Client: Here is the target, the NIF3 protein (NGG1p interacting factor 3) from Actinomycetes, or possibly one domain of it: MTSARPDAPGSEGSRPLAPDASPPGRPTRSSGPLDVLVFYSPVEATETVLAAVFAAGAGAIGDYTECAWLVEGSGRFRPGSGARPAIGQVGELEELPEHRVEVVLPRHRRREVVAALRAAHPYEEPAFHVLETADIDPA

And here is the starting antibody Fv: VH: EVQLVESGGGLVQPGGSLRLSCAASGYTFSIYTIHWVRQAPGKGLEWVARVFPLSGSTSYNQKFKGRFTLSVDNSKNTAYLQMNSLRAEDTAVYYCARTNLQWWGQGTLVTVSS VL: DIQMTQSPSSLSASVGDRVTITCRSSQSLEDPLGISLLHWYQQKPGKAPKLLIYTTFILQSGVPSRFSGSGSGTDFTLTISSLQPEDFATYFCSQNLGGSVTFGQGTKVEIK

Predicted complex (target, then binder):
């Protein structure tokens, strides 16, 4: 005889009829896969950059908006021949207070969020990375 | 609010020199790049140079072959464009603009004429 | 040396028309993340240029939603969906890749 079909764990919008071994998933208004934007900003500019990336769709976690993690540290670099002018000068090592910032974003908004970062950032070549989050519960 | 004010333009004879100033206010001057862009009468926009004030690092449009020198004074929140060996073709309005050319001053007119 | 070519050089249009201006670069402006630092400016006579659109498609704050930008690689477009009297101006594109800046030659939009 045909065996009974078991209920699939992780059903969306499931109601608990009996003890449910599956924990509640993310909200049903999920934005799909998530990325993490990591960027570095002079401390004076961080609020301006955050405002721009939030407006582009970053920083939403559940019902919370404008979510970010920041840590202050020391940014350092040596201006070099990257500008490549015939008369450029060898720069000294520069150090200044900077934030390392992490912000979650919907993957489908990656293009807009990175464009907003570049436009708002005081540096023309800002340091940043985009990290993809792993899918914990693949369908 | 962010303001950029150019000054120092005027009439100069060919072969002469002129120093333009870009006075900045309303933001932290040292961490934003300053560009100079010029526009000859009735013509388009031409990039001249840029400087990052914190480090003093500069880059130039090679068309000017060292005739123009860009520098900063961080204590005055001001960038300077020193223009030497001026020619009639350097007649233009000279604008300064901030990082990625997102904020512009009003411009200052340089006329090179005998 | 990235060259920028705008088309057309000028156009005549009426209030309410849809206007399209193109900008072509001599080489791809795309970075490794697929982002092009291609910007659009509006300039009225006797005034400094005003940024409209940055990074191909992002409207600057305060710019009306009738303006939009699109494109990738070497081909980019500025669109005004319904031309208004204040939109008669000259429009420039620019690129800022590789340490130098170049502008398109400009497109003058005139009242018909």
């Amino acid at each position: 005889m045909t065996s009974a079909r078991p209920d699939a764990p992780g059903s969306e919008g499931s109601r608990p009829l009996a003890p449910d071994a599956s924990p509640p998933g993310r909200p049903t208004r999920s934005s799909g896969p998530l990325d993490v934007l990591v960027f570095y900003s002079p401390v004076e500019a961080t609020e301006t950059v955050l405002a721009a990336v939030f407006a582009a769709g970053a920083g939403a976690i559940g019902d919370y908006t404008e979510c970010a993690w920041l840590v202050e540290g020391s940014g350092r670099f040596r201006p070099g021949s990257g500008a490549r002018p015939a008369i450029g000068q060898v720069g000294e090592l520069e150090e200044l207070p900077e934030h390392r910032v992490e912000v979650v974003l919907p993957r489908h908004r990656r293009r807009e969020v990175v464009a907003a970062l570049r436009a708002a950032h005081p540096y023309e070549e800002p340091a940043f990375h985009v990290l993809e989050t792993a899918d914990i519960d693949p369908a | 609010e962010v303001q950029l004010v150019e000054s120092g333009g005027g009439l100069v004879q060919p072969g002469g020199s002129l120093r333009l100033s870009c006075a900045a206010s309303g933001y932290t001057f040292s961490i934003y790049t300053i560009h100079w862009v010029r526009q000859a009468p009735g013509k388009g926009l031409e990039w001249v140079a840029r400087v990052f004030p914190l480090s003093g690092s500069t880059s130039y449009n090679q068309k000017f072959k060292g005739r123009f020198t860009l520098s900063v004074d961080n204590s005055k929140n001001t960038a300077y464009l020193q223009m030497n060996s001026l020619r009639a073709e350097d007649t233009a309005v000279y604008y300064c603009a901030r990082t990625n050319l997102q904020w512009w001053g009003q411009g200052t007119l340089v006329t090179v004429s005998s | 040396d990235i060259q920028m070519t705008q088309s057309p050089s000028s156009l005549s249009a009426s209030v309410g028309d849809r206007v399209t201006i193109t900008c072509r670069s001599s080489q791809s402006l795309e970075d490794p993340l697929g982002i092009s630092l291609l910007h659009w400016y509006q300039q009225k006579p006797g005034k400094a240029p005003k940024l409209l659109i940055y990074t191909t498609f992002i409207l600057q704050s305060g710019v009306p939603s009738r303006f939009s930008g699109s494109g990738s690689g070497t081909d980019f477009t500025l669109t005004i969906s319904s031309l208004q009297p204040e939109d008669f101006a000259t429009y420039f594109c620019s690129q800022n890749l590789g340490g130098s800046v170049t502008f398109g030659q400009g497109t003058k939009v005139e009242i018909k």

Where does it sit?

Consultant: It covers a helical stretch of the target from Arg111 to Ala119, the following loop with Pro122, Tyr123 and Glu124, and a neighboring surface around Phe77. The heavy chain (HC) mainly meets the loop and that surface, while the light chain (LC) lies along the helix. Numbering is sequential in each chain, with no antibody scheme applied. All structures and outcomes here are computed, and none is measured. Each candidate is compared with the template, the best design so far.

Client: What about lysine in place of HC Ser55, valine in place of HC Thr58, isoleucine in place of LC Leu37 and tyrosine in place of LC Phe57? On the target, Ser55 meets Glu94, Thr58 grazes Pro85, Leu37 rests on Arg118, and Phe57 lies against Arg111 and Glu112.

Consultant: This candidate is inferior by the score. The antibody shifts, HC Lys55 only brushes target Ile87, and LC Tyr57 and Ile58 loosen from the helix. That looser fit may be the cost, but no single mutation can be blamed.

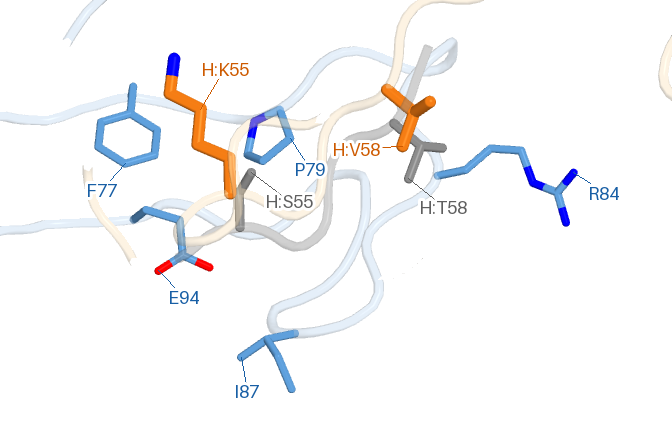
HC Lys55 and Val58 in place of Ser55 and Thr58 are shown near target Phe77, Arg84 and Glu94, with old side chains gray, new ones orange and target residues blue. Only one of the repeated predictions is pictured each time, with dashes for its possible hydrogen bonds; the discussion ignores those that don't recur across predictions.

Client: Take tryptophan in place of HC Phe52, histidine in place of HC Ser55, aspartate in place of HC Thr99 and isoleucine in place of LC Leu33. Phe52 touches target Tyr123, Ser55 target Glu94, and Leu33 target Phe128. Thr99 hydrogen-bonds to the backbone of target Pro122 and lies against Glu124.

Consultant: Together they are expected to reduce affinity sharply, and no reliable complex emerges. HC Asp99 would put a negative charge beside target Glu124, a plausible but unproven cause.

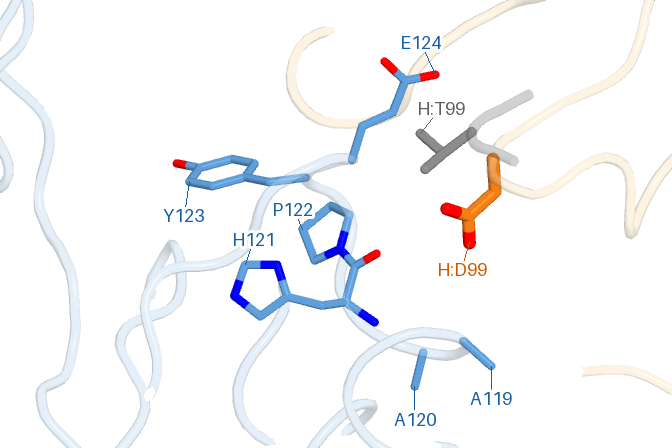
Aspartate in place of HC Thr99 is shown with target Pro122, Tyr123 and Glu124.

Client: And tryptophan in place of HC Phe52 alone, in CDR-H2 against target Tyr123?

Consultant: It is predicted to be harmless, with no real gain, so the template stays. The larger ring keeps target Tyr123 and reaches Phe77, suggesting room for either aromatic side chain.

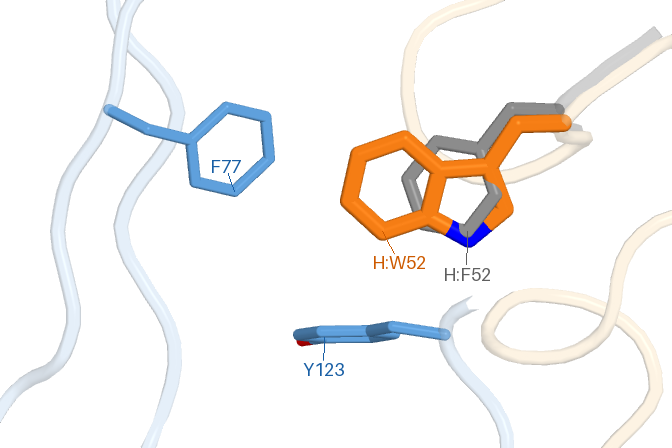
Tryptophan in place of HC Phe52 is shown with target Phe77 and Tyr123.

Client: What of leucine in place of LC Ile35, which sits in CDR-L1 against target Val114?

Consultant: This is expected to enhance affinity, and the candidate becomes the template. Leucine keeps target Val114 and adds Arg111, while LC Tyr54 picks up target Ala115. Branching farther from the backbone probably fits the same hydrophobic bulk to the helix better.

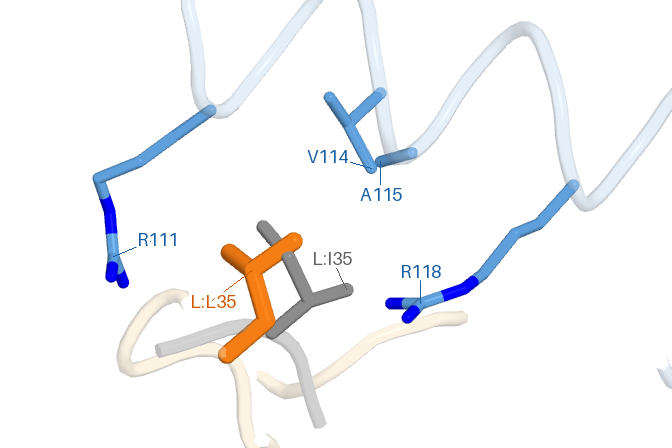
Leucine in place of LC Ile35 is shown with target Arg111, Val114, Ala115 and Arg118.

Client: Consider valine in place of HC Tyr32, the CDR-H1 ring lying on target Pro122.

Consultant: The mutation is predicted to be very harmful. Valine hardly reaches that proline, HC Ile31 slips off it, and HC Thr99 loses its backbone hydrogen bond. Aromatic rings sit well against proline, and this one seems to keep its neighbors seated too.

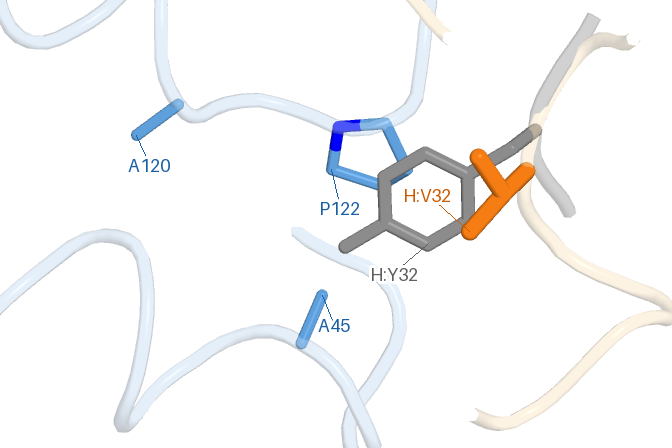
Valine in place of HC Tyr32 is shown with target Ala45, Ala120 and Pro122.

Client: How about glycine in place of LC Leu33, now touching target Val114 and Phe128?

Consultant: That candidate is far inferior by the score. Glycine has no side chain to cover those hydrophobic residues, and it may also make CDR-L1 more flexible.

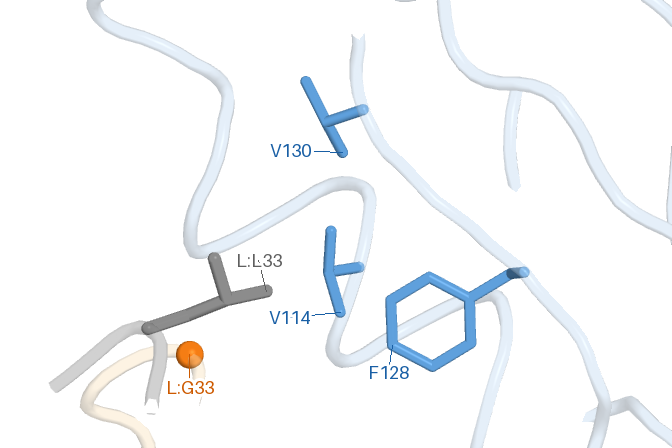
Glycine in place of LC Leu33 is shown with target Val114, Phe128 and Val130.

Client: What does histidine in place of HC Ser55, next to target Glu94, do by itself?

Consultant: Predicted affinity is about unchanged, and the template stands. Histidine leaves target Glu94 and skims Pro85, Ala86 and Ile87, so the serine contact appears dispensable. Since this and HC Trp52 are each tolerated alone, suspicion for their shared candidate shifts toward HC Asp99 or LC Ile33.

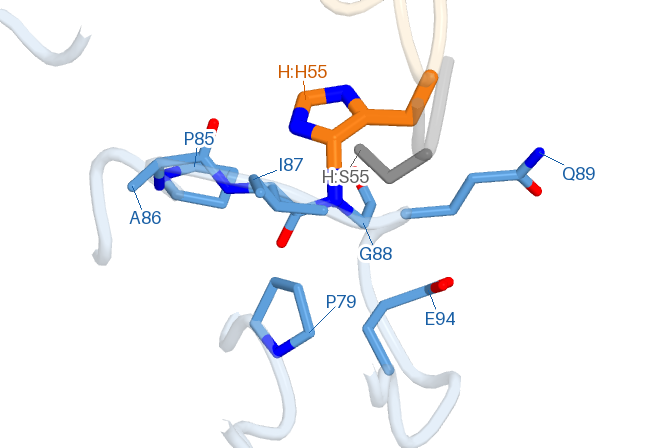
Histidine in place of HC Ser55 is shown with target Pro85, Ala86, Ile87 and Glu94.

Client: Suppose we have aspartate in place of LC Leu35, which contacts target Arg111 and Val114.

Consultant: A large loss of affinity is expected, and the antibody has no dependable placement. Despite the target's nearby arginines, this spot seems to need nonpolar packing, and burying a carboxylate against valine is costly.

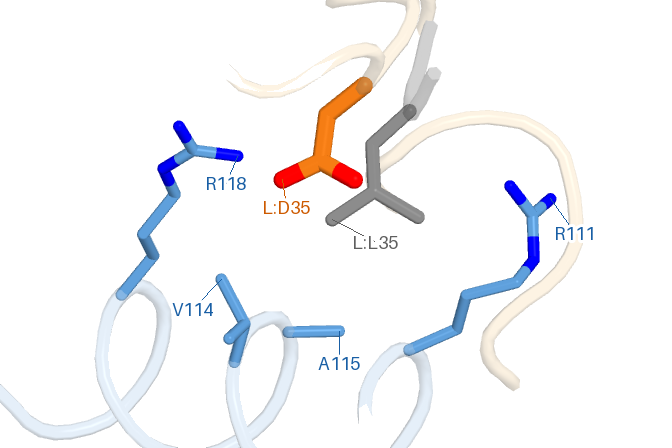
Aspartate in place of LC Leu35 is laid onto the template's pose beside target Arg111, Val114 and Arg118.

Client: And aspartate in place of LC Ser100, a CDR-L3 residue with no lasting target contact?

Consultant: It is predicted to be harmless but no help, and is not kept. The aspartate finds no partner either, so its charge probably stays in solvent.

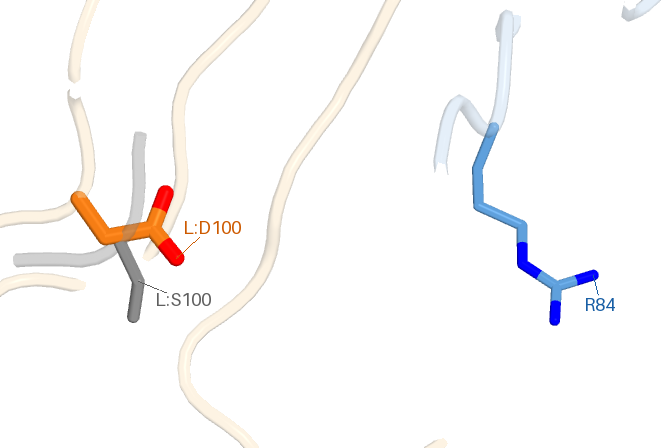
Aspartate in place of LC Ser100 is shown with target Arg84.

Client: What about threonine in place of HC Ser57 with leucine in place of LC Ile58? The serine grazes target Pro79, Gly80 and Gln89, and the isoleucine currently meets target Glu112.

Consultant: The pair is superior by the score and gives the new template. HC Thr57 lightly touches target Pro79 and Ala83. LC Leu58 and Phe57 settle on target Ala115, and LC Tyr54 trades that residue for Arg118. Better packing along the helix may explain the gain, though neither mutation is isolated.

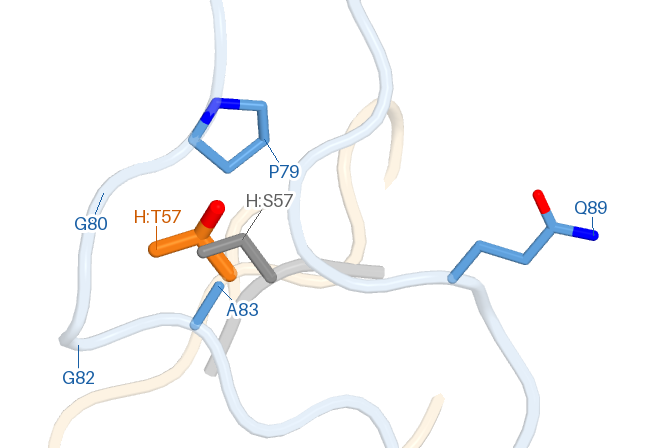
Threonine in place of HC Ser57 is shown with target Pro79, Gly80, Ala83 and Gln89.

Client: Does leucine in place of LC Gly99 matter? That glycine makes no stable contact.

Consultant: The candidate is level by the score, so glycine stays. Leucine just brushes target Gly82 and Ala83, probably burying too little surface to count.

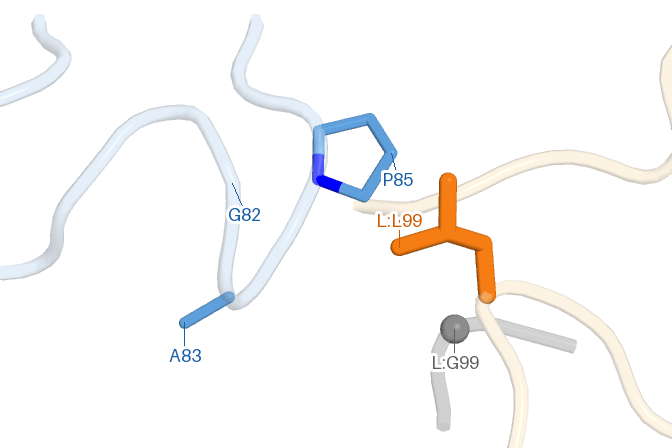
Leucine in place of LC Gly99 is shown with target Gly82, Ala83 and Pro85.

Client: Take threonine in place of HC Phe52 and, in the LC, tryptophan in place of Leu33, tyrosine in place of Phe57 and glycine in place of Leu58. On the target, Phe52 covers Phe77 and Tyr123, Leu33 covers Val114 and Phe128, Phe57 spans Arg111, Glu112 and Ala115, and Leu58 shares Ala115.

Consultant: The set is predicted to be severely harmful. The antibody moves, and HC Thr52 and LC Gly58 lose touch with the target. LC Trp33 trades target Val114 for His129, and LC Tyr57 retains only Glu112. Losing hydrophobic packing in both chains likely contributes.

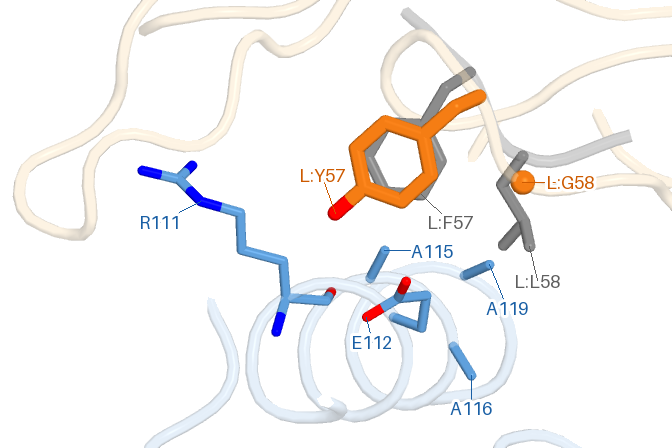
LC Tyr57 and Gly58 in place of Phe57 and Leu58 are shown with target Arg111, Glu112 and Ala115.

Client: How about glycine in place of LC Tyr54 with tyrosine in place of LC Phe57? Tyr54 is a framework residue on target Arg118 and Ala119, and Phe57 has those same helix contacts.

Consultant: They are expected to reduce affinity. LC Gly54 touches nothing steadily, while LC Tyr57 gains a hydrogen bond to the backbone of target Arg111 but loses Ala115. The bond apparently cannot repay the lost packing, although the two effects cannot be separated.

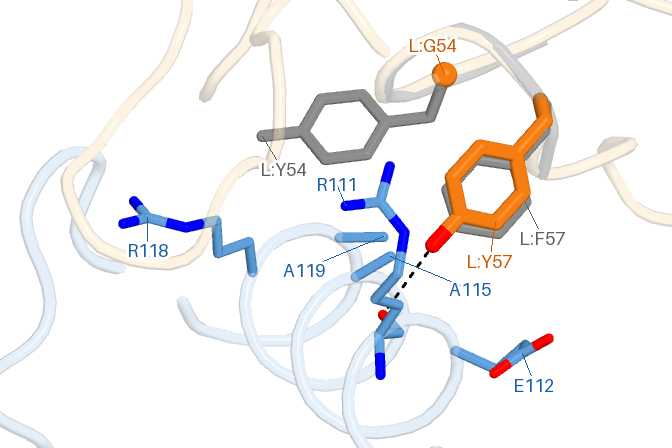
LC Gly54 and Tyr57 in place of Tyr54 and Phe57 are shown with target Arg111, Ala115, Arg118 and Ala119.

Client: What of serine in place of LC Asn96, which hydrogen-bonds to target Glu124 in this template?

Consultant: The change is predicted to be harmless, though it is not adopted. The bond disappears, but the HC also engages that glutamate, which may make it redundant.

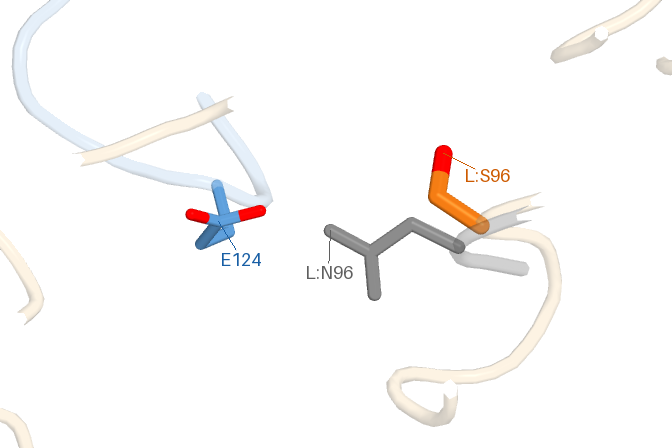
Serine in place of LC Asn96 is shown with target Glu124.

Client: Consider alanine in place of HC Ser55 and, in the LC, aspartate in place of Pro32, methionine in place of Leu37 and methionine in place of Gln60. Ser55 meets target Glu94, Leu37 meets target Arg118, and the others have no regular partner.

Consultant: The combination is predicted to be helpful and becomes the template. HC Ala55 nestles against target Phe77 and Pro79, HC Leu54 also reaches Phe77, and LC Met60 meets target Ala119. LC Asp32 stays free, and LC Met37 only grazes target Arg118. Added nonpolar contact is a reasonable explanation, with the credit undivided.

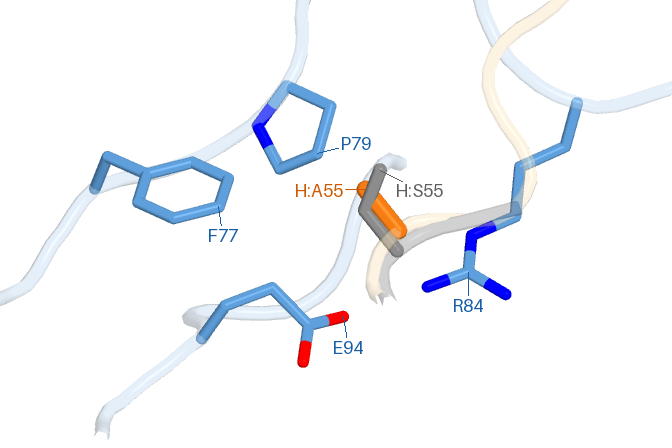
Alanine in place of HC Ser55 is shown with target Phe77, Pro79 and Glu94.

Client: And aspartate in place of HC Ala55, serine in place of HC Thr57, valine in place of HC Asn100 and isoleucine in place of LC Phe57? On the target, Ala55 touches Phe77 and Pro79, Thr57 touches Pro79 and Ala83, and Phe57 spans Arg111, Glu112 and Ala115. Asn100 hydrogen-bonds to the backbone of target Arg118 and Ala119, and through its own backbone to Glu124.

Consultant: This one is far inferior by the score. HC Val100 merely rests on target Ala119, with those hydrogen bonds gone. HC Ser57 disengages, LC Ile57 loses target Ala115, and HC Asp55 sets a charge against target Phe77 and Pro79. Any of these could contribute.

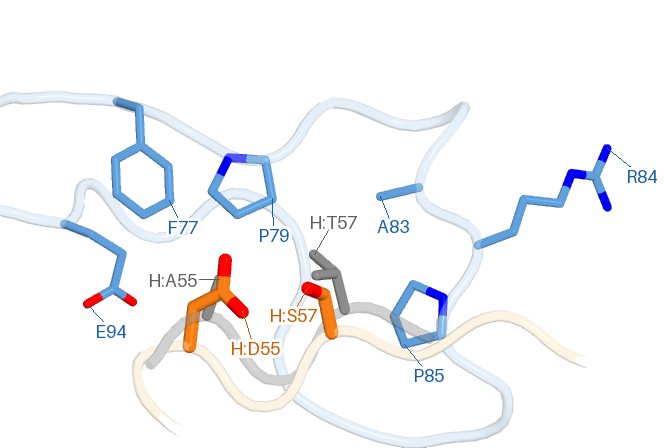
HC Asp55 and Ser57 in place of Ala55 and Thr57 are shown with target Phe77, Pro79 and Ala83.

Client: Which design is best overall?

Consultant: The current template, carrying HC Ala55 and Thr57 with LC Asp32, Leu35, Met37, Leu58 and Met60. It is far superior to the start by the score, with a confidently modelled interface. Its sequence is: VH: EVQLVESGGGLVQPGGSLRLSCAASGYTFSIYTIHWVRQAPGKGLEWVARVFPLAGTTSYNQKFKGRFTLSVDNSKNTAYLQMNSLRAEDTAVYYCARTNLQWWGQGTLVTVSS VL: DIQMTQSPSSLSASVGDRVTITCRSSQSLEDDLGLSMLHWYQQKPGKAPKLLIYTTFLLMSGVPSRFSGSGSGTDFTLTISSLQPEDFATYFCSQNLGGSVTFGQGTKVEIK

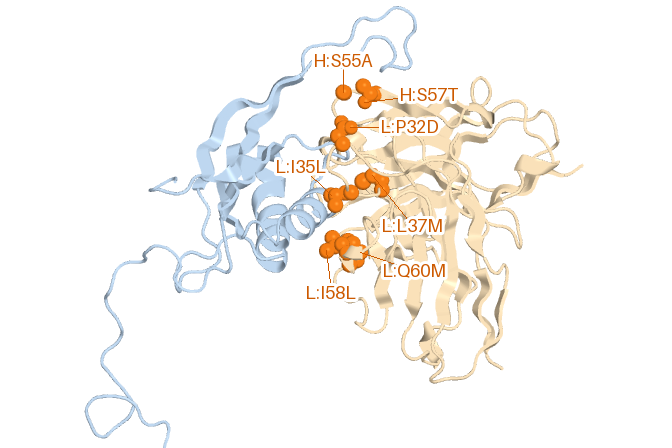
The whole final complex is shown with the target pale blue, the binder pale orange and side chains that differ from the start as orange spheres.

Client: So what does this target want from a binder?

Consultant: The predictions favor nonpolar cover along the target helix and around Phe128, with hydrogen bonds to the Pro122 loop. The clearest evidence supports an aromatic ring at HC 32 on target Pro122, and leucines at LC 33 and 35 around target Val114.

With less direct support, they favor keeping HC Thr99 and Asn100 for the target backbone, HC His35 for target Glu124, and LC Asp31 for its salt bridge to target Arg118. LC Tyr54, Phe57, Leu58 and Met60 line the helix. The patch around target Phe77 suits an aromatic at HC 52 with compact, uncharged residues at HC 55 and 57.

They argue against stripping side chains from the main packing positions or putting aspartate at LC 35 and, more tentatively, at HC 99. The mutations tried at LC 96, 99 and 100 offer no predicted gain.